Interviewer: How does a binder grip exposed hydrophobic side chains while satisfying the charges and backbone groups around them? That is the problem at this site on the HSR domain of a mouse Sp100-rs component.

The target sequence is: GSPRMSTEQENTEMHLIECMLKHFKIQKVAISNAIRSTFPFLESLRDREFITGKMYEDLLDSCRSLVPVDKVIYRALEELEKKFDMTVLCKLFNEVNMEKYPDLNLLRRSFECGAK

The starting nanobody is: QVQLVESGGGLVQAGGSLRLSCAASGSTSGINAMGWYRQAPGKQRELVAAIRRDGRTTYGDFVKGRFTISRGNAKNTVYLQMNSLSVEDTAVYYCAAALDFPDDDPTHYWGQGTQVTVSS

A model of the two together, with the target as the first chain:
Amino acid sequence: GSPRMSTEQENTEMHLIECMLKHFKIQKVAISNAIRSTFPFLESLRDREFITGKMYEDLLDSCRSLVPVDKVIYRALEELEKKFDMTVLCKLFNEVNMEKYPDLNLLRRSFECGAK
Amino acid sequence: QVQLVESGGGLVQAGGSLRLSCAASGSTSGINAMGWYRQAPGKQRELVAAIRRDGRTTYGDFVKGRFTISRGNAKNTVYLQMNSLSVEDTAVYYCAAALDFPDDDPTHYWGQGTQVTVSS
């Protein structure tokens, strides 16, 4: 065919993205509980432009004011949701994050098994 | 590094009052905020009150004006005055501190906790 992808492949990929996004929305609280410290998670999001420099500073100010870390992380996850694509999960479950935040292991598996 | 030592917990009758104290030691000049969290059995730890270096205070919604956080003259001690206590306030209360530039670990510093038990 003339296009690189068929209409069936495009619909299948769109459906997968929609399923993963739905599961991500459901799991945001659990993910925020697994990410127990702000570094390097927030810095990675700023550096990859998922959050602005101003938002990054506001989130750190919240932590400096004793706002619970999981609530700060949840706010950052809301921005990931808005910019969600298939690469977001790979970036969330990257080697650095998996080593720093081992509780993400069970959550990664839930995306492999249950987000269809 | 910062060490936090709580005192003042104990058993109190419903409707009564209790005052918690927390003293910070170590590298205290970097502290931006001090405060109190609590954790009841089977529940997640929740913010009770915080006081920033500039004096601004924050309270959890459940406090509803019953508790007051204040700072001692040396600014490395905080107090939590708890009035009109109810059984629902029974928990371990943890002193907490946040630095100007939180590191990887810990984002917040914690005391060992002091038990508050409110009997009916």

Designer: Every structure and binding effect here is predicted, and none is measured. Numbering runs sequentially along each chain, without an antibody scheme. Residues belong to the binder unless attributed to the target.

Interviewer: What happens with N32P and D104G?

Designer: Asn32 in CDR1 rests against target Arg64 and hydrogen-bonds to its backbone, while the backbone of Asp104 in CDR3 bonds to target Ser37. The mutant underperforms the start in silico. Both new residues only graze the target. Proline has no hydrogen-bond donor, which may contribute.

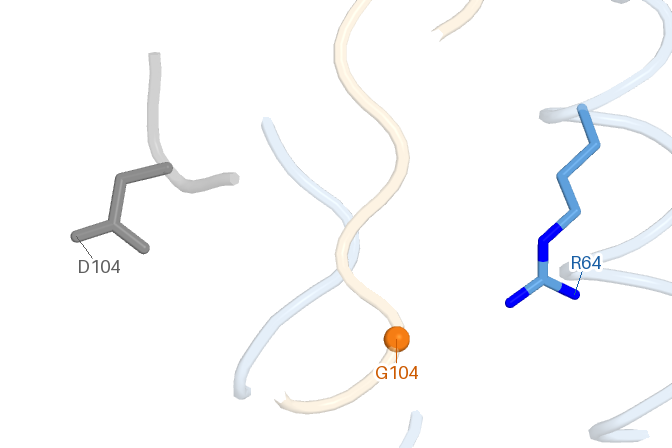
D104G near target Arg64, with the old binder overlaid on the new pose, the old side chain gray, the new residue orange and the target blue. Each close-up shows one of several predicted models, with close polar atoms joined by dashes; some don't hold up in repeat predictions, and the text doesn't count them.

Interviewer: And A98V?

Designer: Ala98 in CDR3 nestles against target Arg64 and Leu66. Valine is expected to hurt badly. No reliable pose emerges, suggesting too little room for a branched side chain.

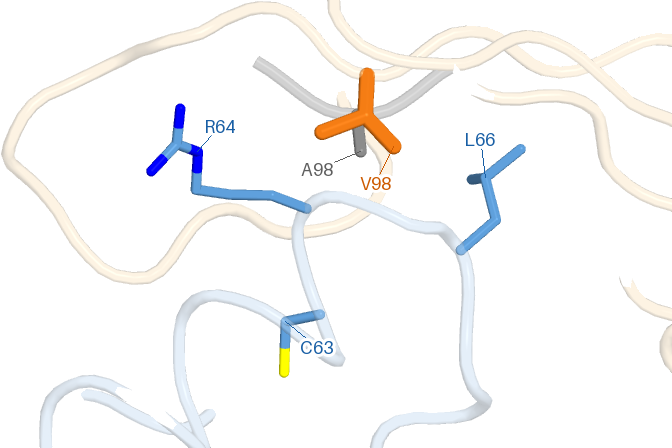
A98V beside target Cys63, Arg64 and Leu66.

Interviewer: What about D100L?

Designer: Asp100 in CDR3 bonds to target Arg64 through its own backbone. Leucine performs about equally in silico and is not kept. The bond survives, presumably because it needs no particular side chain.

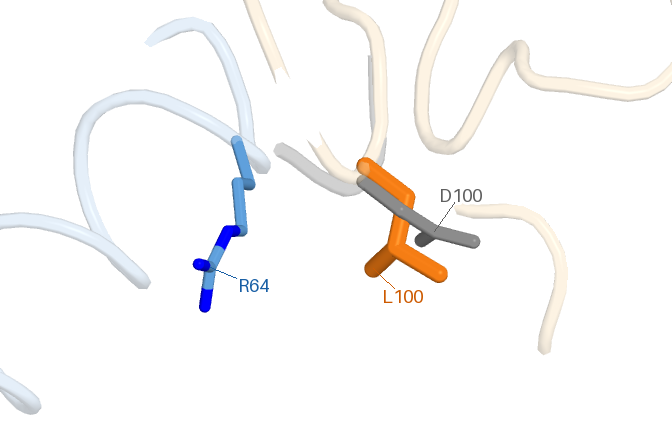
D100L with target Arg64.

Interviewer: How does A33L fare?

Designer: Ala33 in CDR1 lies against target Ser65 and Leu66. This mutant underperforms severely in silico. It has no dependable pose, probably because leucine overfills a close fit.

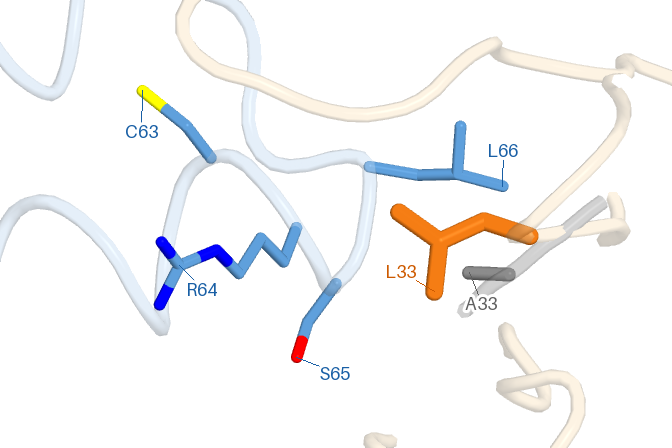
A33L alongside target Cys63 through Leu66.

Interviewer: Suppose T107H and H108W come together?

Designer: In CDR3, Thr107 touches target Cys63 and Val69, while His108 bonds to the target's Cys63 backbone and touches its Leu66. Little change is expected, so the start remains the working design. Trp108 preserves both interactions, plausibly because it also has a ring NH, and its extra packing may offset His107 losing steady contact.

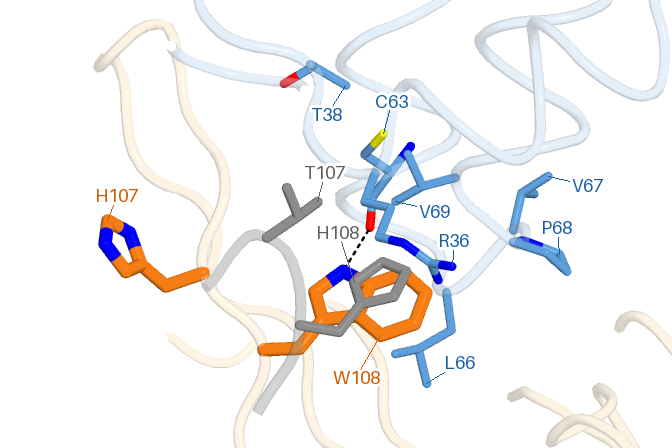
T107H and H108W amid target residues including Cys63, Leu66, Val67 and Val69.

Interviewer: And D100E with D104G?

Designer: These aspartates use their backbones to bond to target Arg64 and Ser37, respectively. The pair is expected to hurt. The pose is too uncertain for contacts to explain why.

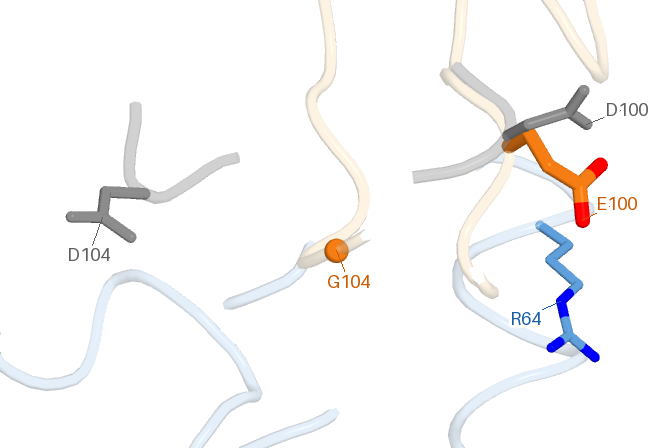
D100E and D104G near target Arg64, with the old binder overlaid.

Interviewer: What does P106V do?

Designer: Pro106 in CDR3 has no stable contact with the target. Valine outperforms it in silico and enters the working design. It makes no stable contact either, so the interface offers no direct explanation. Removing proline's backbone constraint may let the loop settle differently.

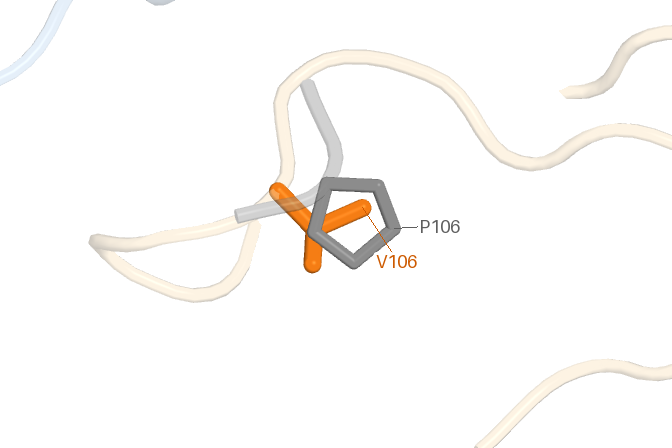
P106V, with no target residue close enough to draw.

Interviewer: On that background, what about N32F with D104G?

Designer: Asn32 bonds to the backbone of target Arg64, and Asp104 now leans on target Phe39. The combination is expected to help, and both mutations carry forward. Phe32 lies against target Arg64, which gains a salt bridge to Asp100, while Asp105 gains hydrogen bonds to target Ser37 and Thr38. Glycine may let CDR3 rearrange, though neither mutation can take sole credit.

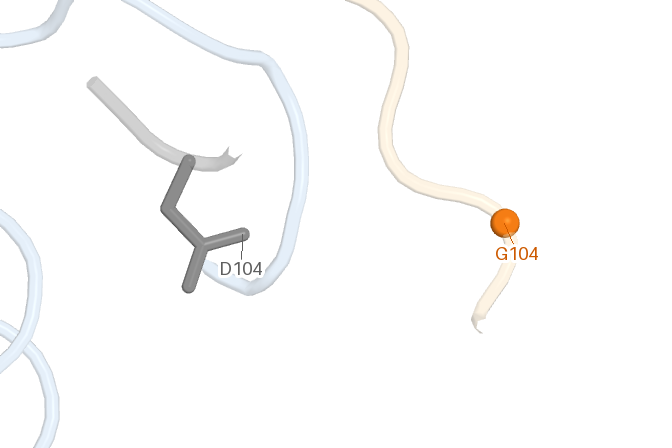
D104G with the old binder overlaid and no target residue near enough to draw.

Interviewer: How about D100E and T107V?

Designer: Asp100 has that salt bridge, and Thr107 now bonds to the target's Arg36 backbone and touches its Ser37. This mutant outperforms by a wide margin in silico, becoming the working design. Glu100 retains the bridge, while Val107 only brushes target Ser37, so contacts hardly explain the gain. Glu100 and Gly104 together underperform on the starting background, which suggests that the surrounding sequence matters.

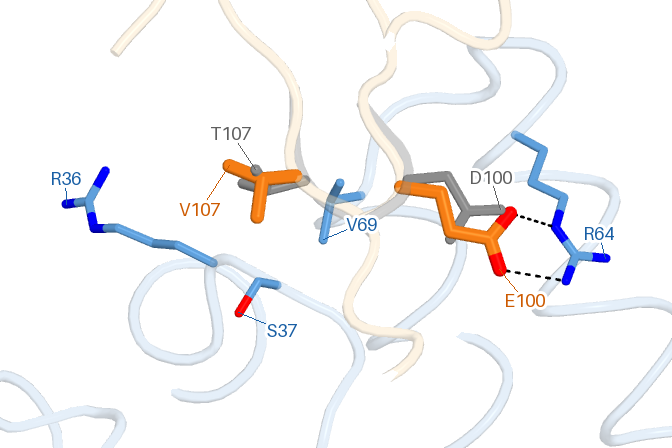
D100E and T107V with target Arg36, Ser37, Arg64 and Val69.

Interviewer: What comes of G35F with D105H?

Designer: Gly35 in CDR1 grazes target Leu66. Asp105 in CDR3 bonds to target Ser37 and the backbone of target Thr38 and Phe39, and pairs with target Lys100. The result is roughly a tie in silico, and neither mutation stays. The pose shifts, with Phe35 against target Leu66 and His105 against target Phe39. New packing may compensate for the lost polar network.

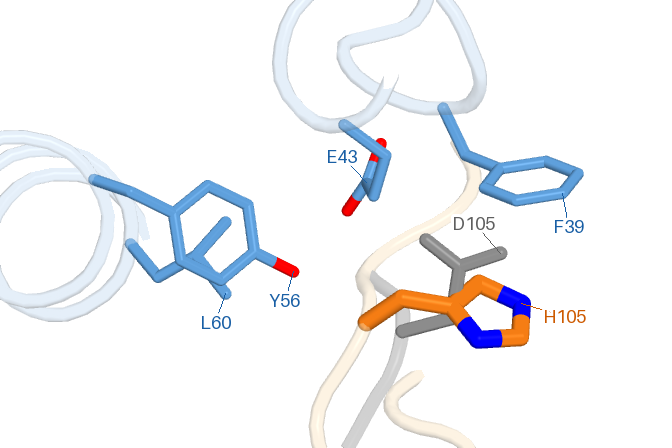
D105H near target Phe39, Glu43, Tyr56 and Leu60, with the old binder overlaid.

Interviewer: And V106D with V107L?

Designer: By now Val106 bonds through its backbone to target Thr38 and fits against target Thr38, Leu60, Cys63 and Arg64. Val107 skims target Ser37. These mutations are expected to hurt greatly. Leu107 reaches target Ser37 and Val69, but Asp106 loses steady contact and the Glu100 salt bridge disappears. A carboxylate probably suits valine's largely nonpolar niche poorly.

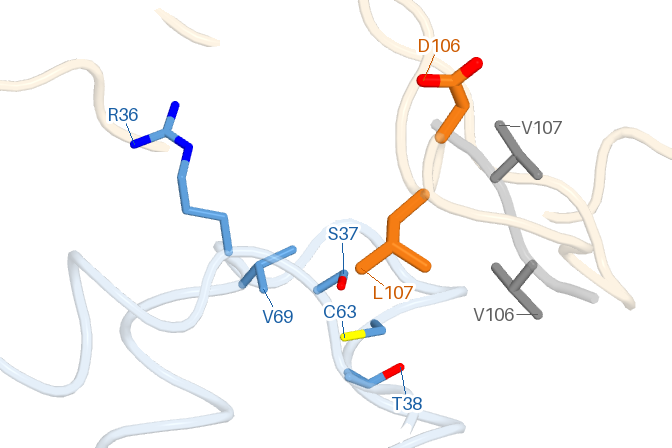
V106D and V107L near target Ser37, Thr38, Cys63 and Val69, with the old binder overlaid.

Interviewer: What about V107Y alone?

Designer: Val107 has only that glancing contact with target Ser37. Tyrosine underperforms in silico. It touches target Ser37 and bonds to target Lys100, but Val106 loses its packing against target Thr38, so the ring may disturb its neighbor.

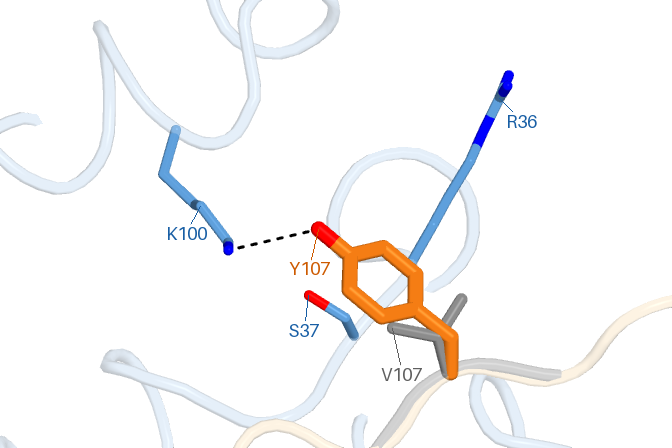
V107Y with target Arg36, Ser37 and Lys100.

Interviewer: And D103W?

Designer: Asp103 in CDR3 scarcely reaches target Phe39. Tryptophan is expected to hurt substantially. Although it rests on that ring, Ala96 loses its packing with target Leu66, as does Val106 with target Thr38. Accommodating the bulk may pull the loop out of place.

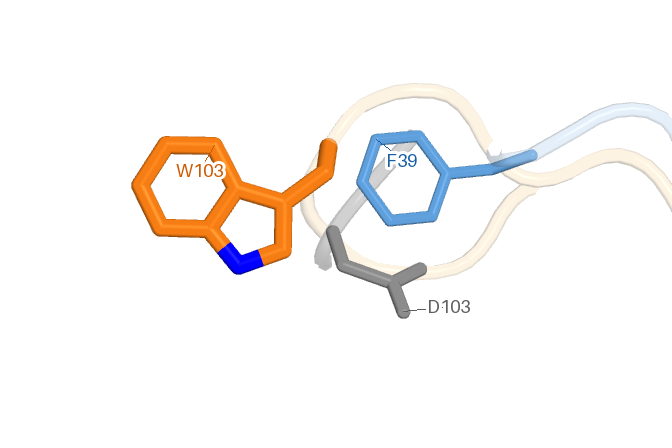
D103W beside target Phe39.

Interviewer: How do G35V and D105N compare with the working design?

Designer: Gly35 sits at the edge of target Leu66, and Asp105 holds its network with target Ser37, Thr38, Phe39 and Lys100. In silico, the mutant underperforms heavily. Val35 meets target Leu66, Asn105 bonds instead to target Glu43 and Tyr56, and Arg52 loses its bonds to target Asp61 and Ser65. Here the added packing apparently cannot repay the polar losses.

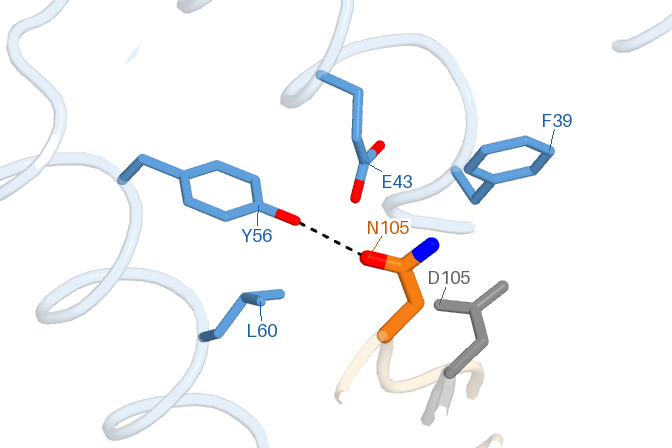
D105N near target Phe39, Glu43, Tyr56 and Leu60, with the old binder overlaid.

Interviewer: What of F32Q with D54S?

Designer: Phe32 contacts target Arg64, while Asp54 in CDR2 has no lasting target partner. The pair is expected to help slightly and joins the working design. Gln32 keeps the contact, so an aromatic ring seems unnecessary. Ser54 also lacks a steady partner, and Arg52 adds packing against target Ser65, which might explain the small gain.

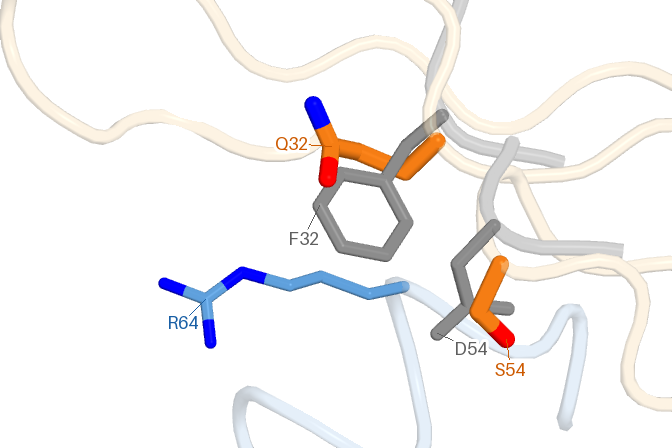
F32Q and D54S with target Arg64.

Interviewer: And Q32Y with D105F?

Designer: Gln32 lies along target Arg64, and Asp105 links the target's Ser37 loop and its Lys100. This mutant underperforms sharply in silico. No trustworthy pose results. Losing the aspartate's bonds is a plausible cause, but tyrosine may contribute.

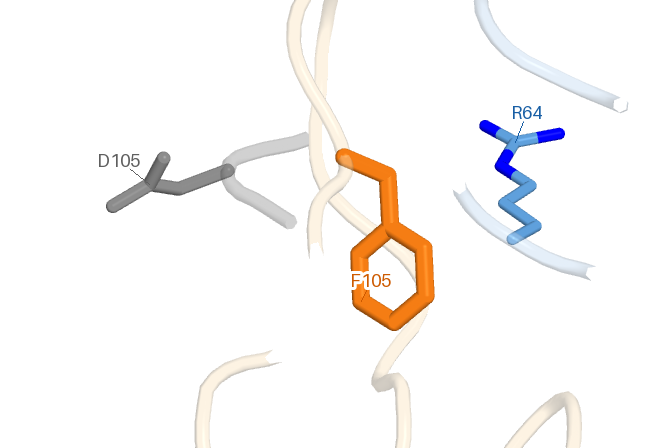
D105F and target Arg64, with the old binder overlaid.

Interviewer: What happens with R52L and G104T?

Designer: Arg52 in CDR2 forms a salt bridge with target Asp61 and a hydrogen bond with target Ser65. Gly104 lightly touches target Thr38, Phe39 and Leu60. Together the mutations are expected to hurt a great deal. The binder cannot be placed with confidence. Leucine cannot supply arginine's bonds and threonine may restrict the loop, so either could be responsible.

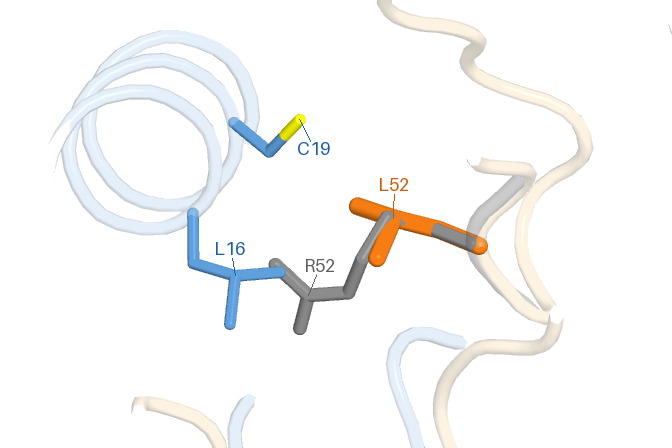
R52L with target Leu16 and Cys19, and the old binder overlaid.

Interviewer: Which design comes out best overall?

Designer: The one carrying N32Q, D54S, D100E, D104G, P106V and T107V. It far outperforms the start in silico, with a confidently predicted interface.

Its sequence is: QVQLVESGGGLVQAGGSLRLSCAASGSTSGIQAMGWYRQAPGKQRELVAAIRRSGRTTYGDFVKGRFTISRGNAKNTVYLQMNSLSVEDTAVYYCAAALEFPDGDVVHYWGQGTQVTVSS

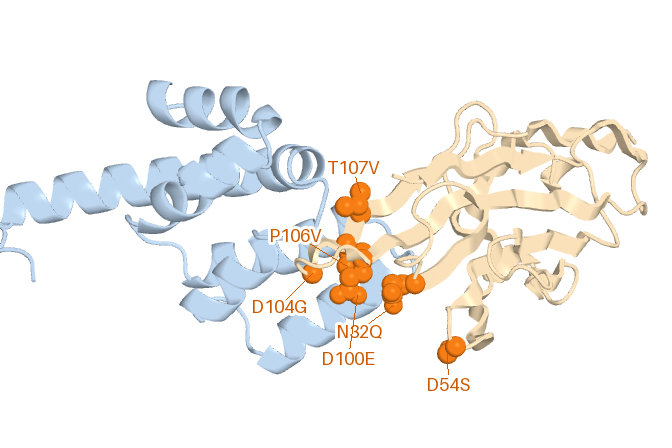
The whole final complex, with the target pale blue, the binder pale orange and side chains that differ from the start as orange spheres.

Interviewer: So what does this target want from a binder?

Designer: The predictions favor a close fit around target Leu66, supplied by Ala33, Ala50, Ala96 and Ala98, with framework Tyr37 and CDR3 His108 bonding to the nearby target backbone. Around that center they favor complementary charges: Arg52 for target Asp61, Glu100 for target Arg64 and Asp105 for target Lys100, although no single mutation isolates those bridges. Position 32 can meet target Arg64 with glutamine or phenylalanine. In CDR3, the favored combination has glycine at 104 and compact valines at 106 and 107, with Val106 against target Leu60 and Cys63.

They argue against enlarging Ala33 or Ala98, and against tryptophan at 103 or tyrosine at 107. Less certainly, because the mutations come in pairs, they also disfavor proline at 32, a negative charge at 106, and giving up the polar contacts of Arg52 or Asp105 without compensation.